An arginine stands out from a helix rich in alanines on the target, a cysteine dioxygenase from Betaproteobacteria. That helix, a neighbouring one and the N-terminal tail formed the site for an 81-residue minibinder.

Target sequence: MCLALETNNLTALTRAIDAAMALPPDRLPGAVQHALQASFADGNWLTPAQRQPDPQRYARHVLQADAQGRYTVVALVWQAGQFSPVHSHHTWCALTVVQGELQEHYYACDRQSLRATPLHWQPRAVGAGSSGTDGLDQVHRLGNAGAEMAISVHVYGVEAARVATGVNRVLALAS

Starting binder: NDSSRRVIVADEILRNKKGKEFDLAIVYLVDDDGDRWLVVFLERIGRSDEFLYLVLQVDDNYDLDEVKAKIQEIVDLKFNN

Predicted structure:
């Protein structure tokens, strides 16, 4: 029996996600979150290209598309002031913060109006993780309220072609 | 073909000396190169920030009881609060 000596690379991460796919659906997002946290525990191994920001909006860099379309690993790069919309997901997801700090804001969704009302928020520093399933009980907004660039790595339970348009369900605020 | 490459070999509750309870799952995986792995997913019930993630390279003759005993030892030492 031998411990694996190197976990800080894309091959090791995709092996972990592949293993997690054997788990029941309710265990899968959390297992992927923990694999992400472990993968970056000793530092941010993303390449310079994978860290490039976009001045127009937070950047997305696909790190790995599963050959069977089961999941996609994505780096998100957040310049100061860049936030996601208020949204829920159409699939399971997991994330970890690998550079800087993000805010995660949580919302309640009125199922009749489909409008979101703020609940609370918390900081997400390097090493913090989050995961969830699809549905309106998990409405949030991520963003960078600080002065320094932040980076998070995400896994979404969809094929790569759907990452930009098929994961987020954008919600309006109640007012 | 790909479905035969990974299988749960343990799915149980593990308790440490302090009475903390953890969901333990161990997945046996054969990768594309034919290398064999045990991937350990352990999480404190009710506290997702208390977890253990381990990856072990193994051969066909691995001893699952020995692996579980090692995990128990780590959990007894790591989560003492």

The binder laid its sheet across that arginine, R15, and the target's nearby alanines. All structures, and the effect of every change on binding, were computed rather than measured. Each variant was compared with the parent sequence, the best design so far, and combined several changes, so explanations are inferences.

The first variant combined V39G, F51Q and L56V. Binder V39 had rested on target A19, F51 on H34 and Q37, and L56 on L3. Predicted affinity fell sharply. Although V56 reached target M1, glycine scarcely met A19 and glutamine lost Q37, suggesting that the sheet had given up useful hydrophobic cover.

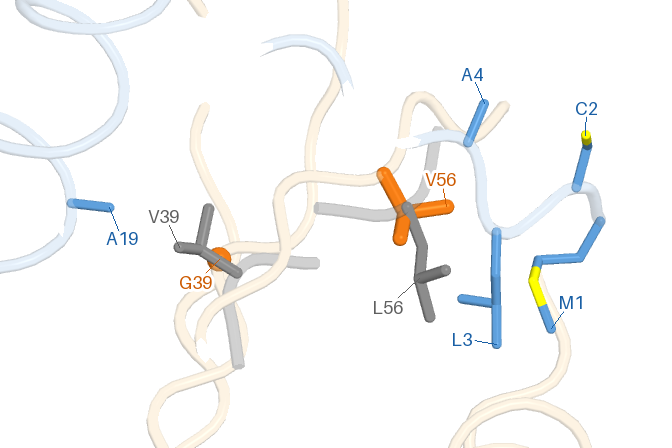
L56V and V39G are shown near target M1, L3 and A19, with old side chains gray, new ones orange and target residues blue. Here and below, any dashes link polar atoms that lie close in one sampled model; some don't hold up in repeat predictions, and the text doesn't count them.

In L24I, L29V and K70R, the original residues had grazed target R27, leaned on R15 and touched M1, respectively. The set was predicted to be damaging. Binder R70 had no lasting partner, and V29 met target A19 instead of R15, perhaps being too short to reach the arginine's hydrocarbon stem.

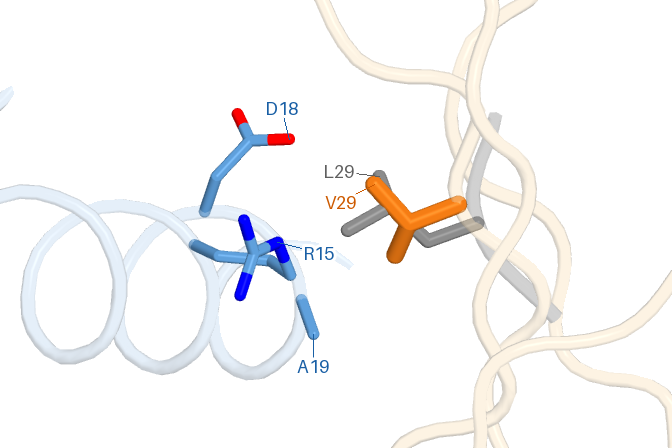
L29V is shown with target R15, D18 and A19.

R6F, I8M and D11G altered the first strand. Binder R6 had hydrogen-bonded to the backbone of target D18, I8 had covered A22 and L23, and D11 had paired with R27. Predicted binding was weaker. F6 lay against target D18 and A19, and M8 shifted toward P24. The lost polar bonds may have mattered, even though binder D23 took over the salt bridge.

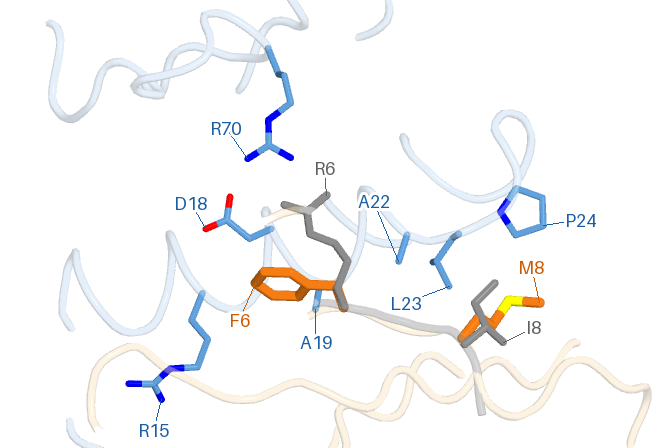
R6F and I8M appear beside target D18, A19, A22, L23 and P24.

Next came V39P, E43D and Y53F, at positions that had touched target A19, H34 and the cluster of A16, A35 and A38, respectively. Predicted affinity fell. P39 and F53 kept those partners, and D43 bonded to target R27 and H34, but binder D11 and S48 lost their bonds to the same residues. Proline, lacking a backbone amide hydrogen, may also have strained the sheet.

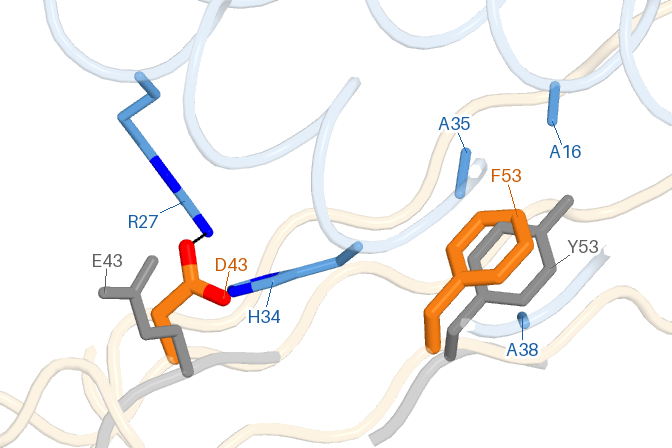
Y53F and E43D are drawn with target A16, R27, H34, A35 and A38.

Another variant carried D2M, D23G and F41I. Binder D2 had skimmed target Q68, D23 had lain against R27, and F41 had spanned A19, A20, L23 and A31. This combination was predicted to be damaging. M2 and G23 made no stable contact, and I41 retained only target L23, probably covering the shallow patch less well than a flat ring.

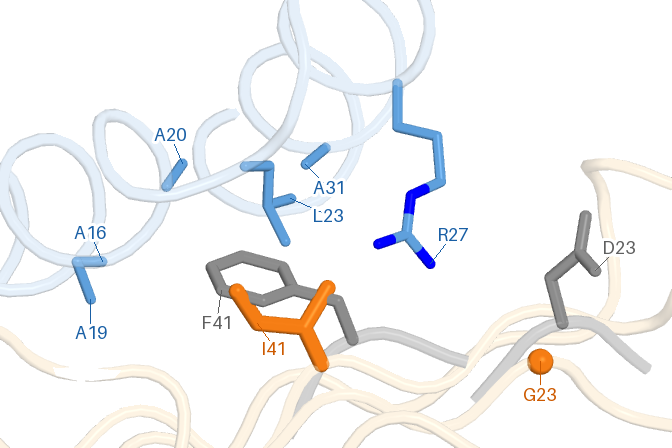
F41I and D23G are shown against target A19, A20, L23, R27 and A31.

D2I, Y53V and D59P followed. Binder Y53 had sat on target A16, A35 and A38, while the two loop aspartates had made little or no contact. Predicted affinity rose, and this became the parent sequence. V53 settled on target H34 and A35, while binder L29, V39 and V55 gained contacts with target A19, A16 and R15. A smaller side chain may have let the sheet sit closer, though I2 and P59, both at the fringe, could have contributed.

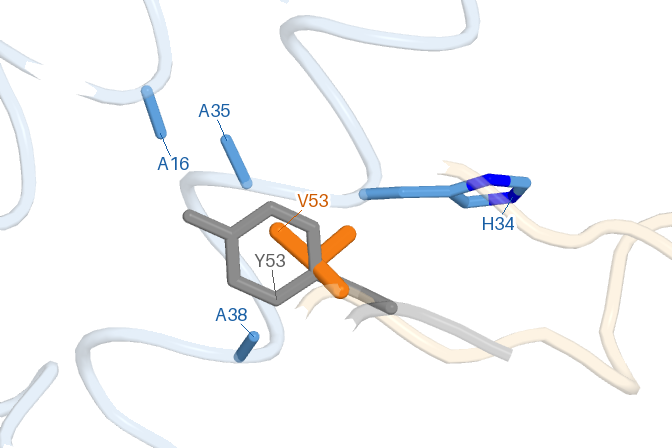
Y53V is shown with target A16, H34, A35 and A38.

R6W, F41W and V55W replaced residues lying on target A22, the patch around A20, and R15, respectively. Predicted binding was much weaker. W6 moved to target D18, W41 and W55 hydrogen-bonded to the backbone of target A31 and A12, and binder V53 lost target A35. These contacts hardly explain so large a drop, but the added bulk may have fitted poorly.

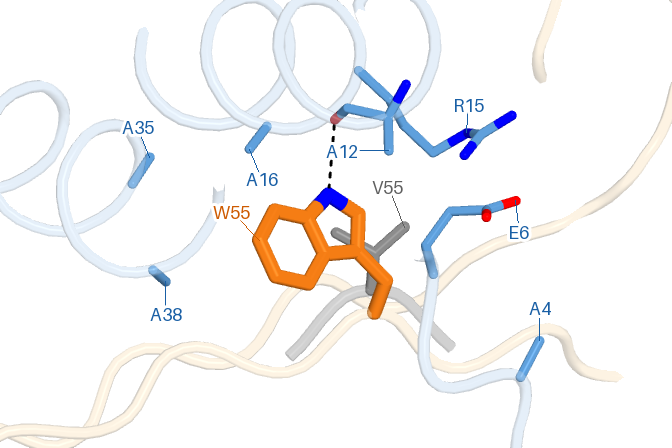
V55W appears among target A12, R15, A16 and A38.

At the binder's N-terminus, N1S, I2R and S3P changed residues that had at most brushed target Q68. They were predicted to be tolerated, and the parent sequence stayed. None of the replacements engaged the target, which probably explains the indifference.

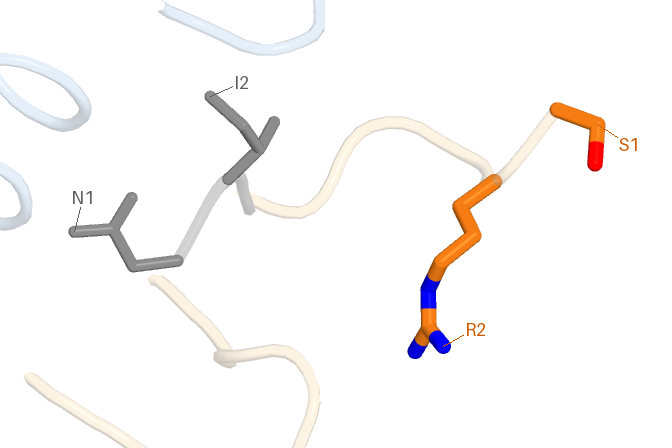
I2R and N1S are shown with the old binder overlaid on the new pose and no target residue near enough to draw.

V7E, I8V and W37Y came next. Binder V7 had lacked a partner, I8 had touched target A22 and L23, and W37 had lain on R15. Predicted affinity held steady. V8 lost target L23, while Y37 stayed on R15 and added a hydrogen bond, suggesting that either ring could serve beside the arginine.

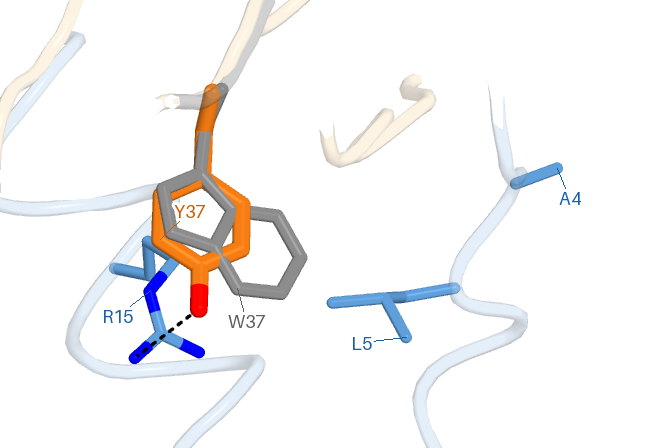
W37Y is drawn with target A4, L5 and R15.

With A25W, V27W and V58I, the old alanine had only grazed target L23 and R27, V27 had covered A19 and A22, and V58 had brushed C2. Binding was predicted to weaken. W25 reached target R27 and W27 kept the valine's partners, but binder I8 and L29 lost packing, as though the large rings had crowded their neighbours.

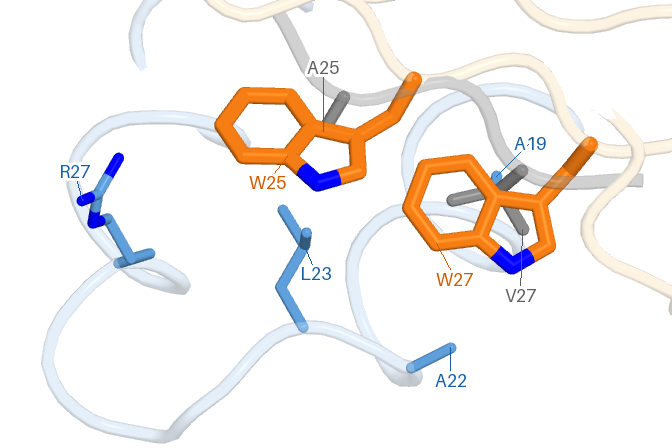
V27W and A25W are shown beside target A19, A22, L23 and R27.

I8M, V39F and V55L changed residues that had met target A22 and L23, A16 and A19, and R15, respectively. The variant was predicted to be damaging. M8 slid to target P24, F39 extended to R15, and L55 exchanged R15 for a backbone bond with L5. Binder L29 and V53 each lost some contact, so larger side chains may have disturbed the sheet's seating.

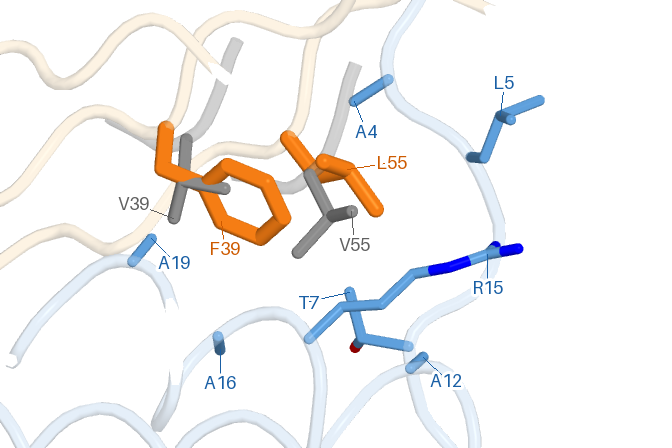
V55L and V39F appear with target L5, R15, A16 and A19.

L29M and S48G were then tried with K70R. Binder L29 had touched target R15 and A19, the S48 backbone had bonded to H34, and K70 had met M1. Predicted binding was essentially unchanged. G48 lost the bond, and binder R70 touched target M1 and L3. Methionine preserved leucine's contacts, unlike the earlier valine, consistent with a need for reach at position 29.

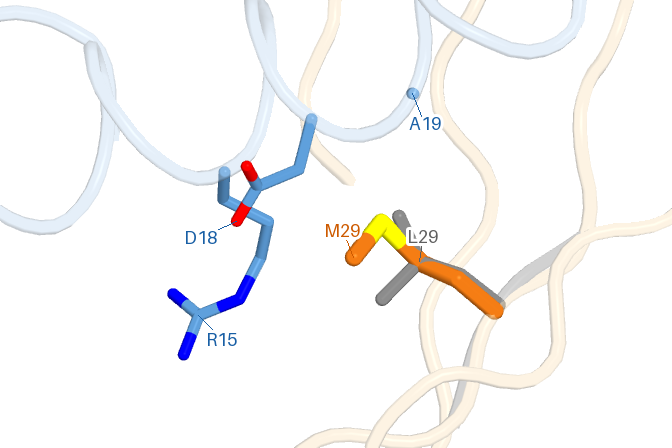
L29M is shown with target R15, D18 and A19.

I8V and W37Y returned alongside S3V. The serine had been unengaged, with I8 on target A22 and L23 and W37 on R15. These changes were predicted to be tolerated. V3 reached target D18, Y37 again bonded to R15 and V8 again lost L23, so small gains and losses may have cancelled.

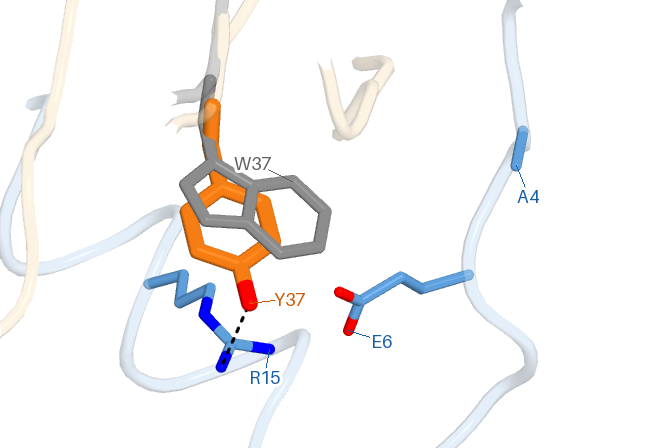
W37Y is drawn near target A4, E6 and R15.

S3F, A25L and L54K replaced that free serine, the alanine bordering target L23 and R27, and a leucine skimming target L5. Predicted affinity stayed about level. Of the new residues only L25 made firm contact, with target L23. Binder I8 and F41 let go of that residue, so the packing seemed merely redistributed.

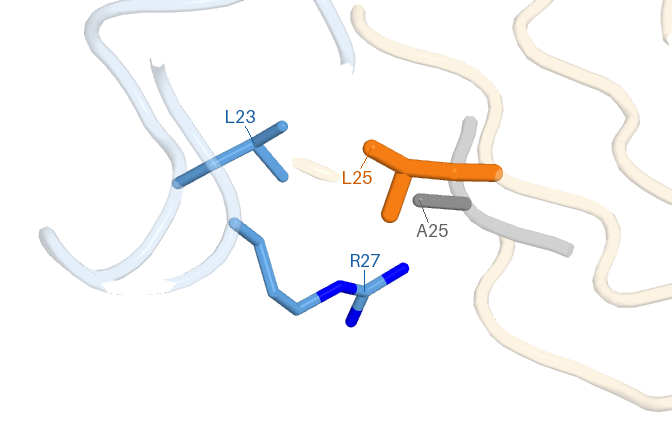
A25L is shown beside target L23 and R27.

S3I and A25I revisited two of those positions, together with Q57K, where glutamine had lightly touched target C2, L3 and A4. The set was predicted to be advantageous and became the parent sequence. I25 rested on target L23, and the K57 backbone bonded to that of A4. I3 found no partner, but binder I2 and R5 engaged target D18, and binder R6 left the like-charged target R70. Strand-favoring isoleucines may have encouraged this rearrangement.

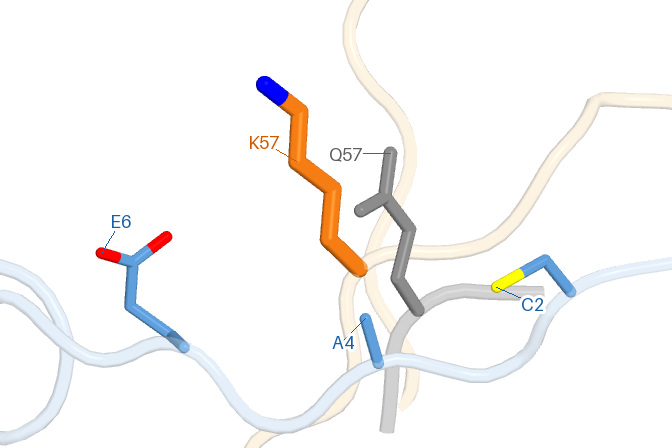
Q57K appears with target C2, A4 and E6.

L56M, K57M and V58M changed the stretch along the target's tail, where L56 had touched target L5, K57 had bonded to A4, and V58 had grazed L3. Predicted binding was about the same, so the changes were not kept. M56 shifted to target L3 and M57 lost the backbone bond, suggesting that this bond was dispensable.

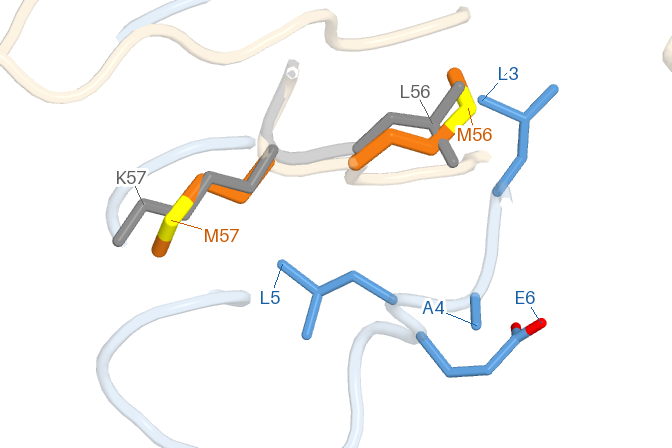
L56M and K57M are shown along target L3, A4, L5 and E6.

The best design overall carried D2I, S3I, A25I, Y53V, Q57K and D59P. Its predicted binding was stronger than that of the starting binder, and its interface was modelled with confidence.

Final binder: NIISRRVIVADEILRNKKGKEFDLIIVYLVDDDGDRWLVVFLERIGRSDEFLVLVLKVPDNYDLDEVKAKIQEIVDLKFNN

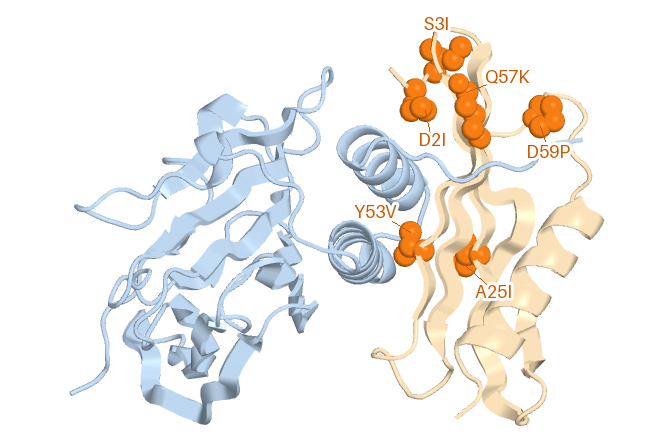
The final complex is shown with the target pale blue, the binder pale orange and side chains that differ from the start as orange spheres.

The predictions favored a sheet of modest hydrophobic side chains against this target's alanine-rich helices: valines at binder positions 27, 39, 53 and 55, isoleucine at 25 against target L23, and phenylalanine at 41 over target A19, A20 and A31. Target R15 was suited by leucine or methionine at binder position 29 and an aromatic ring at 37. Around this core, binder D11 and D23 paired with target R27, binder D31 paired with target R15, and the fourth strand made backbone bonds to the target's tail.

Although no change was tested alone, the predictions argued against glycine, proline or phenylalanine at binder position 39, methionine at 8, smaller residues at 29 or 41, removing the acids near target R27, and crowding the middle of the sheet with tryptophans.